The target was VapC, a bacterial ribonuclease that serves as the toxin of a toxin-antitoxin pair.

Target sequence: MNYLLDTNICIHYFKGQFALKEKVEKAGFENFAISEITLAELIYGAEKSQKVEKNLQVVEEFADKIKILPILPCLKIYGKEKARLKSIGKTVGDLDLFIGSTAIANNMIMVTRNIREFERMGGITVENWID

The binding site was a mostly helical surface where acidic side chains lay beside exposed hydrophobic ones. The binder was an antibody Fv with a heavy chain (HC) and a light chain (LC), each numbered sequentially here.

Starting binder: VH: QVQLVQSGAEVKKPGASVKVSCKGSGYSFFIYAMHWVRQAPGQRLEWIGEIRPIRNVTKYNQKFKGRVTLTVDISASTAYMELSSLRSEDTAVYYCARRGASRALAIWGQGTLVTVSS VL: DVVMTQSPLSLPVTPGEPASISCRSSQSVLDSDGNNFLNWYLQKPGQSPQLLIYGASNRASGVPDRFSGSGSGTDFTLKISRVEAEDVGVYYCMQALHYPYTFGQGTKVEIK

Co-folded model of the target and the binder:
Amino acid sequence: MNYLLDTNICIHYFKGQFALKEKVEKAGFENFAISEITLAELIYGAEKSQKVEKNLQVVEEFADKIKILPILPCLKIYGKEKARLKSIGKTVGDLDLFIGSTAIANNMIMVTRNIREFERMGGITVENWID
Amino acid sequence: QVQLVQSGAEVKKPGASVKVSCKGSGYSFFIYAMHWVRQAPGQRLEWIGEIRPIRNVTKYNQKFKGRVTLTVDISASTAYMELSSLRSEDTAVYYCARRGASRALAIWGQGTLVTVSS
Amino acid sequence: DVVMTQSPLSLPVTPGEPASISCRSSQSVLDSDGNNFLNWYLQKPGQSPQLLIYGASNRASGVPDRFSGSGSGTDFTLKISRVEAEDVGVYYCMQALHYPYTFGQGTKVEIK
Repeated sequence: MNYLLDTNICIHYFKGQFALKEKVEKAGFENFAISEITLAELIYGAEKSQKVEKNLQVVEEFADKIKILPILPCLKIYGKEKARLKSIGKTVGDLDLFIGSTAIANNMIMVTRNIREFERMGGITVENWID
Repeated sequence: QVQLVQSGAEVKKPGASVKVSCKGSGYSFFIYAMHWVRQAPGQRLEWIGEIRPIRNVTKYNQKFKGRVTLTVDISASTAYMELSSLRSEDTAVYYCARRGASRALAIWGQGTLVTVSS
Repeated sequence: DVVMTQSPLSLPVTPGEPASISCRSSQSVLDSDGNNFLNWYLQKPGQSPQLLIYGASNRASGVPDRFSGSGSGTDFTLKISRVEAEDVGVYYCMQALHYPYTFGQGTKVEIK
């Protein structure tokens, strides 16, 4: 299990964009995970949509294929990185900090379009699978 | 390890109610639909209904409408099926099962025998 | 309700030989996105059912590749390329597109 997907990558995957379905299927779902924070964001996206029940079912089906990682192992990394980034004026949003900290804690590659934000974190490896 | 563990066998008289529990572990309980299926002796599997814990949405087989209630306790990771006004033909093994891809019943509990006899 | 019809209902087999089970639905179980909501289960003697095939043709995790599913719409087939002694039990198809979800009668596979 090598790759952690951010929320936007998951949304593009659901929409069939950027050949993400082919890339994920080729690499095998067992090599991917999402954070509990990403799961929470996907649930929020479904709850605010016009087709709540349909989109919750999409999230459920995705969760059956992919590993969901708990946030507890990342908490020390989150606290340390948040304090460091604030001290140098390069803040990262809390949800992205939790997701990136999960990638670091599990020695995974962060898959995101938002390279600039995540690369501010120390010890992270980031890949853009869209552009 | 993903697991569903059901409550033990029950013996009931006609007209009573039964409440079967199904505790899930090893997965995020609230995100997946829980289904209930029964099997009378020597008979095919019969779908009772489903509950989607995240919004507490239920669907019931019309055959059981008015007699079955599905509930969840998310904090306990437990689903419940209550069947009221029991009849002898309700004697069956009752299963909980978690939904997976293609709405398949991917993970099954061990079953709970409910015997209805006068 | 959608009626699911399995054939045969009893299937005695010799170990090492192929087996084939048919399932027909009274209504199509293919949705507008091209997905078949047809799933296959094996219930071994004294056990809970276990998922074998989902979405007509996808093997569930841990299911040997001697099991395969095919078909679309209303007509589906489960094949076992070489039956083993551990494959005995009752096989069920289930549709999950239309409420209520319904099962076939079951096909009892046994060693003759």

All structures and binding outcomes described here were computational predictions, and none was measured.

The starting design engaged the target through its HC loops. In CDR-H1, Phe30 and Ile31 rested against target Ile43, while Tyr32 lay across target Glu60, Ala63 and Asp64. Arg52 and Arg55 of CDR-H2 and Arg98 and Arg99 of CDR-H3 formed salt bridges with the target. Each trial was built on and compared with the baseline, meaning the best design up to that point.

Trial 1, HC I31Y, was predicted to impair binding severely. The isoleucine had packed against target Ile43, whereas the tyrosine variant could not be placed reliably on the target. A large ring with a polar tip may have been a poor fit for this aliphatic patch. The starting design remained the baseline.

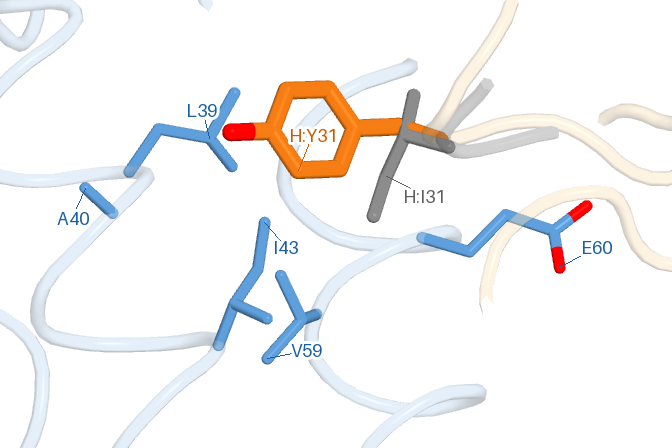
HC I31Y overlaid on the earlier pose, with the old side chain gray, the new one orange, and target residues including Leu39, Ile43 and Glu60 blue. Throughout, dashed lines are the polar contacts of just the one model drawn; the description keeps to bonds found in a majority of the models.

In trial 2, HC Y32F greatly improved predicted binding. Phenylalanine kept the ring's contacts with target Glu60, Ala63 and Asp64 but gave up a hydrogen bond to the Ala63 backbone, and neighboring HC Ile31 gained contact with target Leu39. Burying a hydroxyl means stripping water from it, and the hydrogen bond may not have repaid that cost. This variant became the baseline.

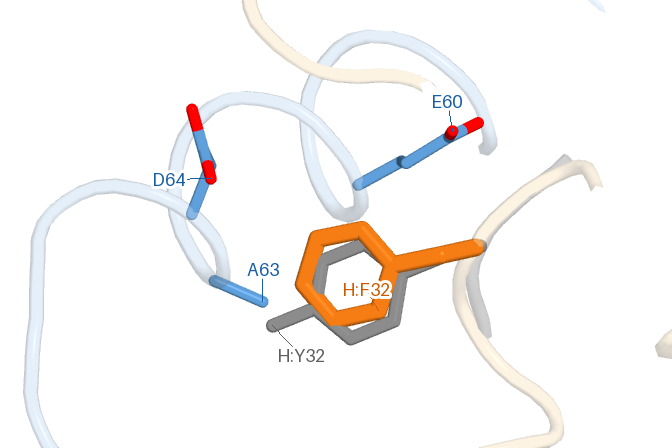
HC Y32F beside target Glu60, Ala63 and Asp64.

Trial 3 introduced HC A33V, and predicted binding was essentially unchanged. This CDR-H1 residue hydrogen-bonded to target Glu60 through its backbone, which valine did as well as alanine. Nearby packing shifted with no evident net benefit, and the baseline kept alanine.

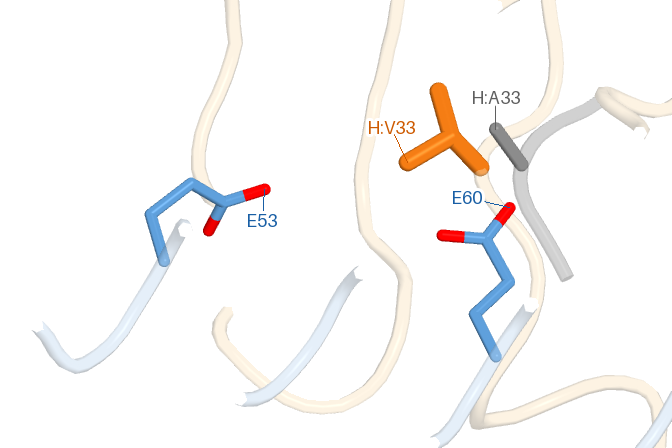
HC A33V with target Glu53 and Glu60.

HC R55H, in trial 4, was predicted to diminish binding. Arginine had done two jobs, forming salt bridges with target Glu47 and Glu53 while lying against target Val52 and Leu56. Histidine, shorter and mostly neutral, offered only a hydrogen bond to Glu47, and HC Ile54 also lost contact with target Ile43.

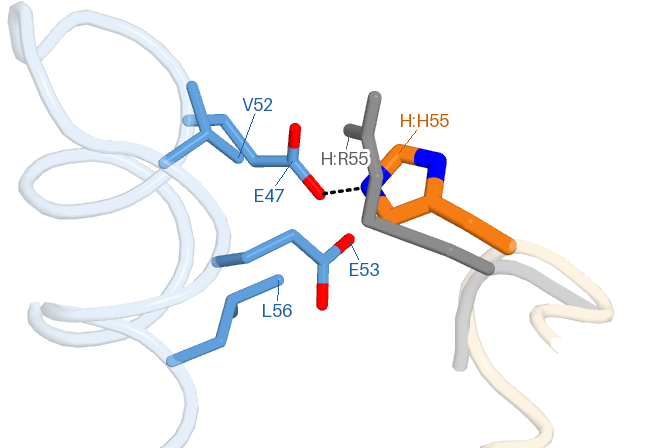
HC R55H among target Glu47, Val52, Glu53 and Leu56.

With HC R52G in trial 5, predicted binding was reduced. The arginine had paired with target Glu53 and leaned on target Gln57, whereas glycine made no lasting contact. Removing the side chain with nothing in its place probably explained the loss, though glycine can also loosen a loop.

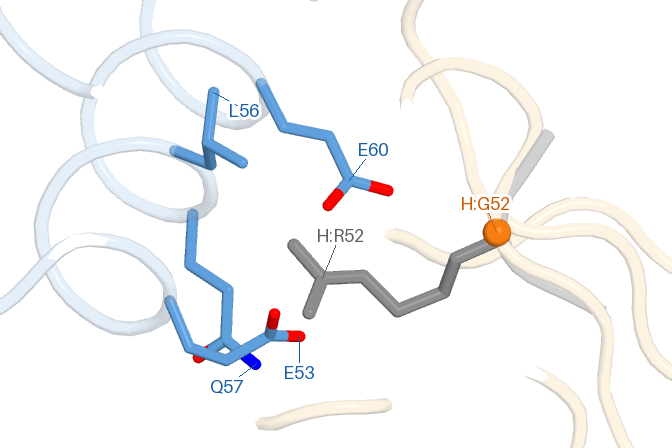
HC R52G near target Glu53, Leu56, Gln57 and Glu60.

Trial 6, HC R99D, sharply reduced predicted binding. A salt bridge from CDR-H3 to target Glu60 gave way to two negative charges close together, which likely repelled each other. HC Arg52 switched to Glu60, but at the price of its own bridge to target Glu53.

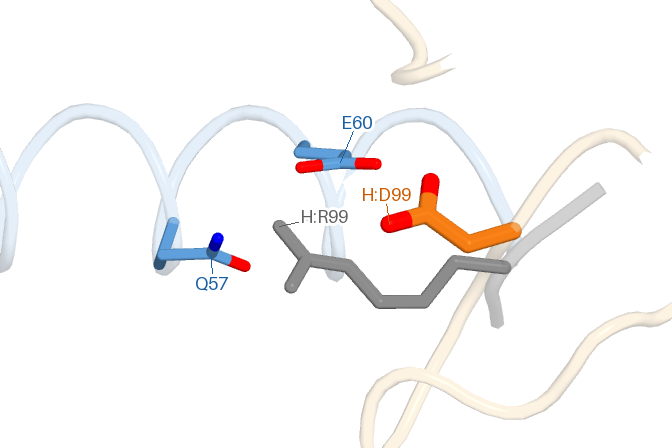
HC R99D beside target Gln57 and Glu60.

The substitution in trial 7, HC R55E, was predicted to impair binding heavily. No dependable binding geometry emerged, so the new contacts were unknown. Since arginine had bridged target Glu47 and Glu53, a glutamate here would plausibly have turned attraction into repulsion.

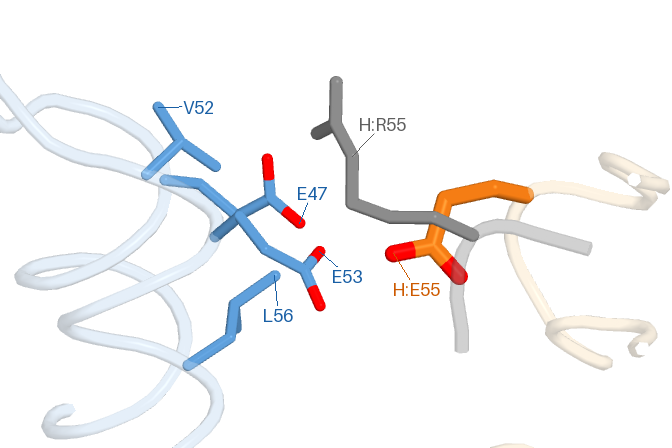
HC R55E with target Glu47, Val52, Glu53 and Leu56.

In trial 8, HC A33R was predicted to diminish binding. Arginine kept the backbone hydrogen bond to target Glu60 and added both a salt bridge to it and a hydrogen bond to target Gln57. Packing rearranged around it, with HC Arg52 leaving Gln57 and HC Arg55 leaving target Val52. The contacts did not clearly explain the result, a reminder that extra polar bonds need not add up to a gain.

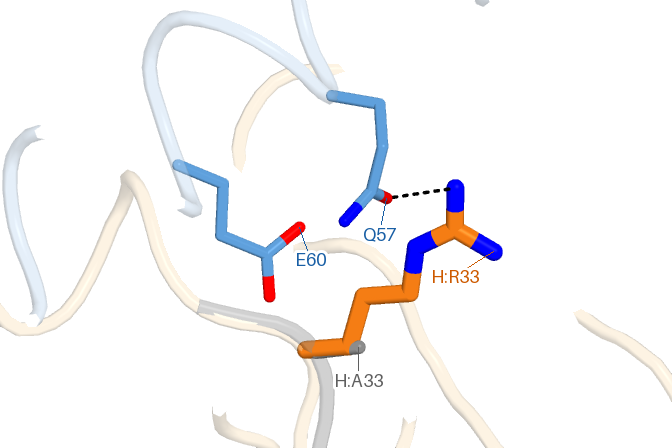
HC A33R next to target Gln57 and Glu60.

Trial 9 combined HC S28A + I31L + I54V, and predicted binding fell. Ser28 in CDR-H1 had only grazed target Leu39 and Ile68, and alanine held no consistent contact. HC Leu31 lost target Leu39, while the shorter HC Val54 kept target Leu56 but lost Ile43. Thinner hydrophobic packing was a plausible cause, though no single substitution could be blamed.

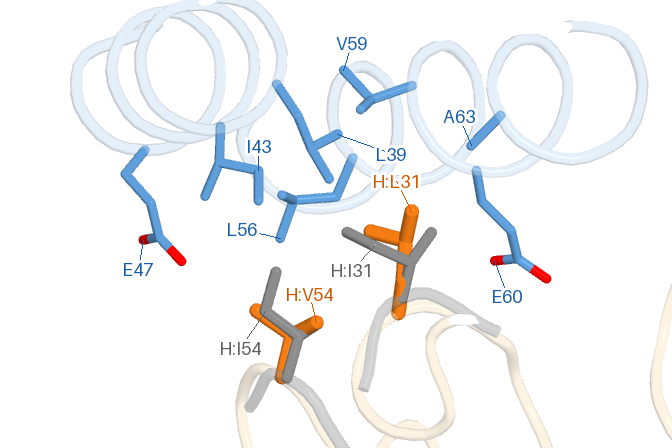
HC I31L + I54V with target residues including Leu39, Ile43, Leu56 and Glu60.

Trial 10, HC R55N, was predicted to impair binding. The short, neutral asparagine merely brushed target Glu47 and Leu56, without arginine's salt bridges. HC Arg52 picked up contacts with target Leu56 and Glu60, but these apparently did not compensate.

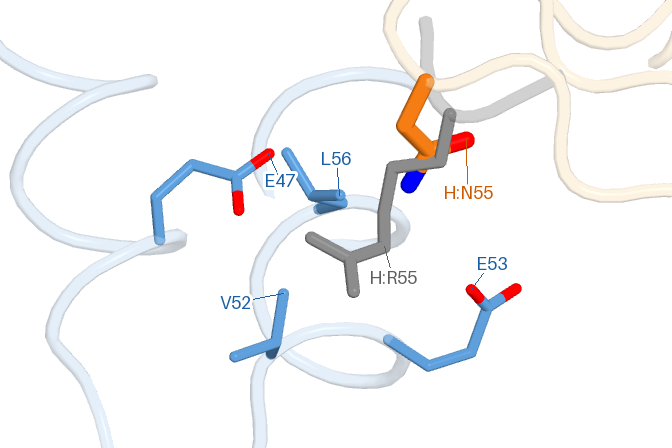
HC R55N near target Glu47, Val52, Glu53 and Leu56.

For HC S28N + I31L + F32Y in trial 11, predicted binding was reduced. HC Asn28 hardly reached target Ile68, and HC Leu31 lost target Leu39 and Ile43. The restored tyrosine hydrogen-bonded to the backbone of target Glu60 and Asp64 but no longer covered Ala63, and HC Ala33 and Ala101 lost their backbone hydrogen bonds to the target. The result was consistent with trial 2, although it did not isolate the tyrosine.

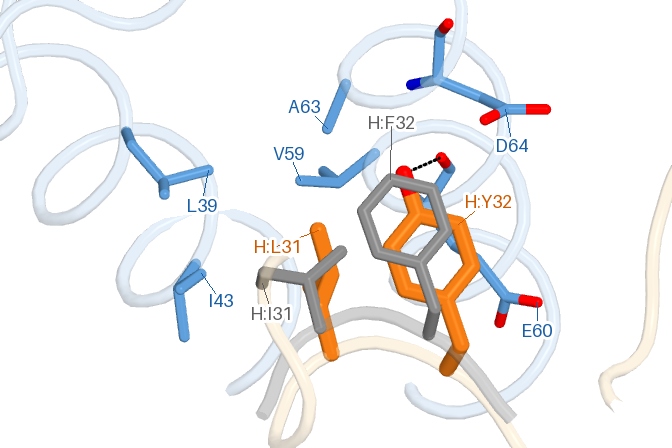
HC I31L + F32Y with target residues including Leu39, Ile43, Glu60 and Asp64.

Trial 12 brought together HC I31N + R98N + R99V and was predicted to diminish binding greatly. The substitutions removed a hydrophobic side chain from target Leu39 and Ile43, along with the positive partners of target Asp64 and Glu60. The modelled complex was too uncertain to interpret, and the three effects could not be separated.

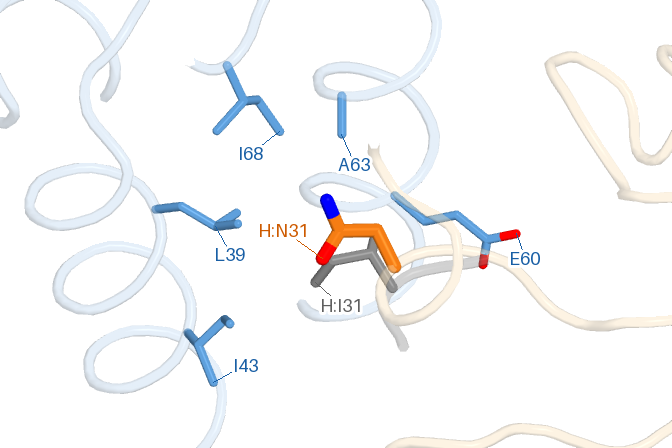
HC I31N overlaid on the earlier pose, near target Leu39, Ile43 and Glu60.

In trial 13, HC I31H lowered predicted binding steeply. Isoleucine had nestled against target Leu39, Ile43 and Glu60, while the histidine variant had no trustworthy placement. Together with trial 1, this suggested that the patch suited a branched aliphatic side chain better than a ring with polar groups.

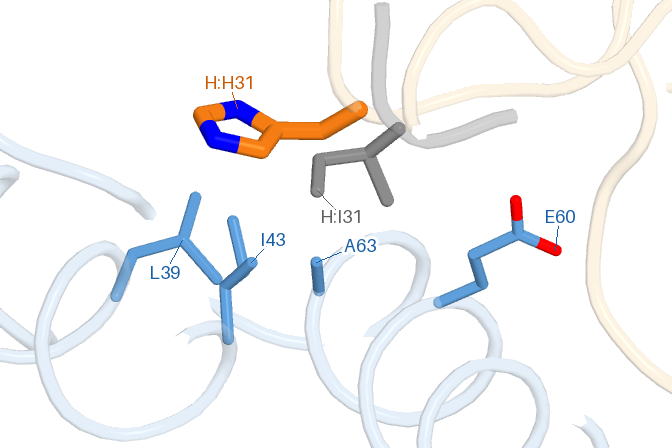
HC I31H among target Leu39, Ile43, Glu60 and Ala63.

HC S28L + I31L + R55Y, in trial 14, was predicted to impair binding strongly. HC Leu28 made only glancing contact, and HC Leu31 kept the same partners as isoleucine. HC Tyr55 lay against target Glu47 and hydrogen-bonded to it, but lacked the salt bridges and the packing on target Val52 and Leu56. HC Arg52, Ile54 and Ala101 also lost contacts. Earlier trials made the removal of HC Arg55 a likely contributor.

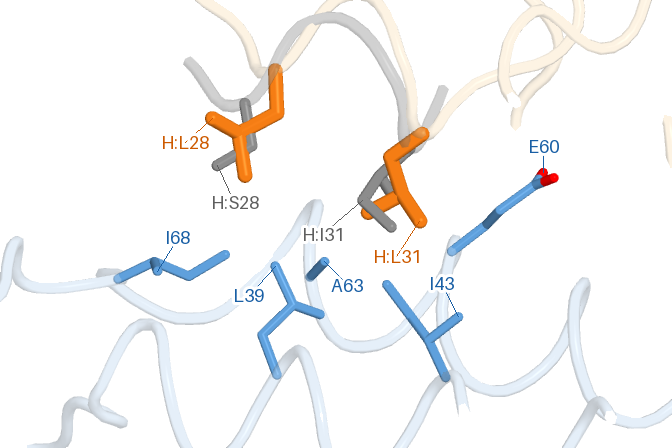
HC S28L + I31L with target residues including Leu39, Ile43 and Ile68.

Trial 15 tested HC S28L alone, and predicted binding improved. Where serine had scarcely reached the target, leucine settled against Ile68 on a target strand, probably extending the hydrophobic interface. The same substitution had been present in trial 14, showing that a losing combination can conceal a useful change. It joined HC Y32F in the baseline.

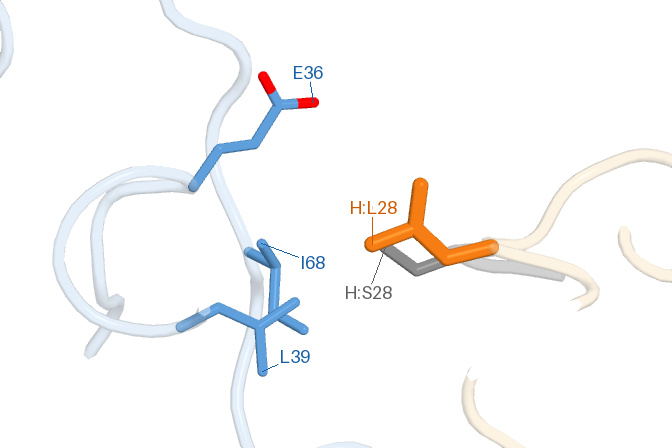
HC S28L beside target Glu36, Leu39 and Ile68.

In trial 16, HC A33V + HC R52Y + LC F37Y was predicted to boost binding. HC Val33 retained the backbone hydrogen bond to target Glu60. HC Tyr52 traded arginine's contacts with target Glu53 and Gln57 for packing against Leu56 and a hydrogen bond to Glu60. In CDR-L1, where phenylalanine had made no stable contact, LC Tyr37 hydrogen-bonded to target Lys54 and Gln57.

Elsewhere, LC Asp31 gained a salt bridge to target Lys54, and HC Arg103 hydrogen-bonded to target Gln57, although it also came near the positive charge of Lys54. HC Ile31 lost target Ile43. Recruiting the LC may have helped, but the credit belonged to the set, since only HC A33V had been tried alone, with a neutral result. All three substitutions were carried forward.

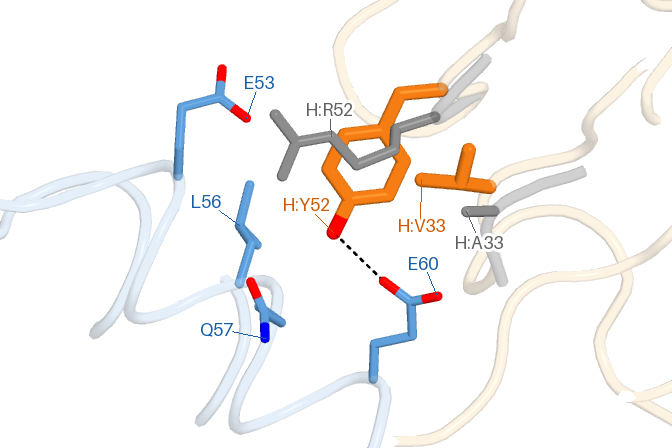
HC A33V + R52Y near target Glu53, Leu56, Gln57 and Glu60.

The best design overall carried HC S28L + Y32F + A33V + R52Y together with LC F37Y. Its predicted binding was greatly improved over the start, and its interface was modelled with confidence.

Final binder: VH: QVQLVQSGAEVKKPGASVKVSCKGSGYLFFIFVMHWVRQAPGQRLEWIGEIYPIRNVTKYNQKFKGRVTLTVDISASTAYMELSSLRSEDTAVYYCARRGASRALAIWGQGTLVTVSS VL: DVVMTQSPLSLPVTPGEPASISCRSSQSVLDSDGNNYLNWYLQKPGQSPQLLIYGASNRASGVPDRFSGSGSGTDFTLKISRVEAEDVGVYYCMQALHYPYTFGQGTKVEIK

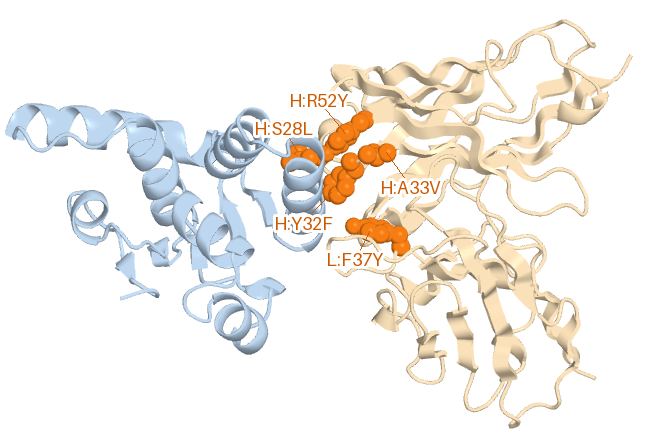
The final complex, with the target pale blue, the binder pale orange, and side chains that differ from the start shown as orange spheres.

Against this target, the predictions favored a hydrophobic CDR-H1: HC Leu28 on target Ile68, HC Phe30 and Ile31 at the target's Leu39 and Ile43 patch, and phenylalanine rather than tyrosine at HC position 32. They also favored long, positive side chains opposite the acidic residues, with HC Arg55, Arg98 and Arg99 meeting target Glu47, Asp64 and Glu60, respectively, although Arg98 was never varied alone. HC position 33 accepted alanine or valine. Tyrosines at HC 52 and LC 37 were favored as part of a set, in which HC Tyr52 joined HC Ile54 on target Leu56 and LC Asp31 and Asp33 paired with target Lys54.

The changes to avoid, according to the predictions, were acidic residues at HC 55 or 99, neutral replacements for HC Arg55, polar rings at HC 31, arginine at HC 33 and glycine at HC 52.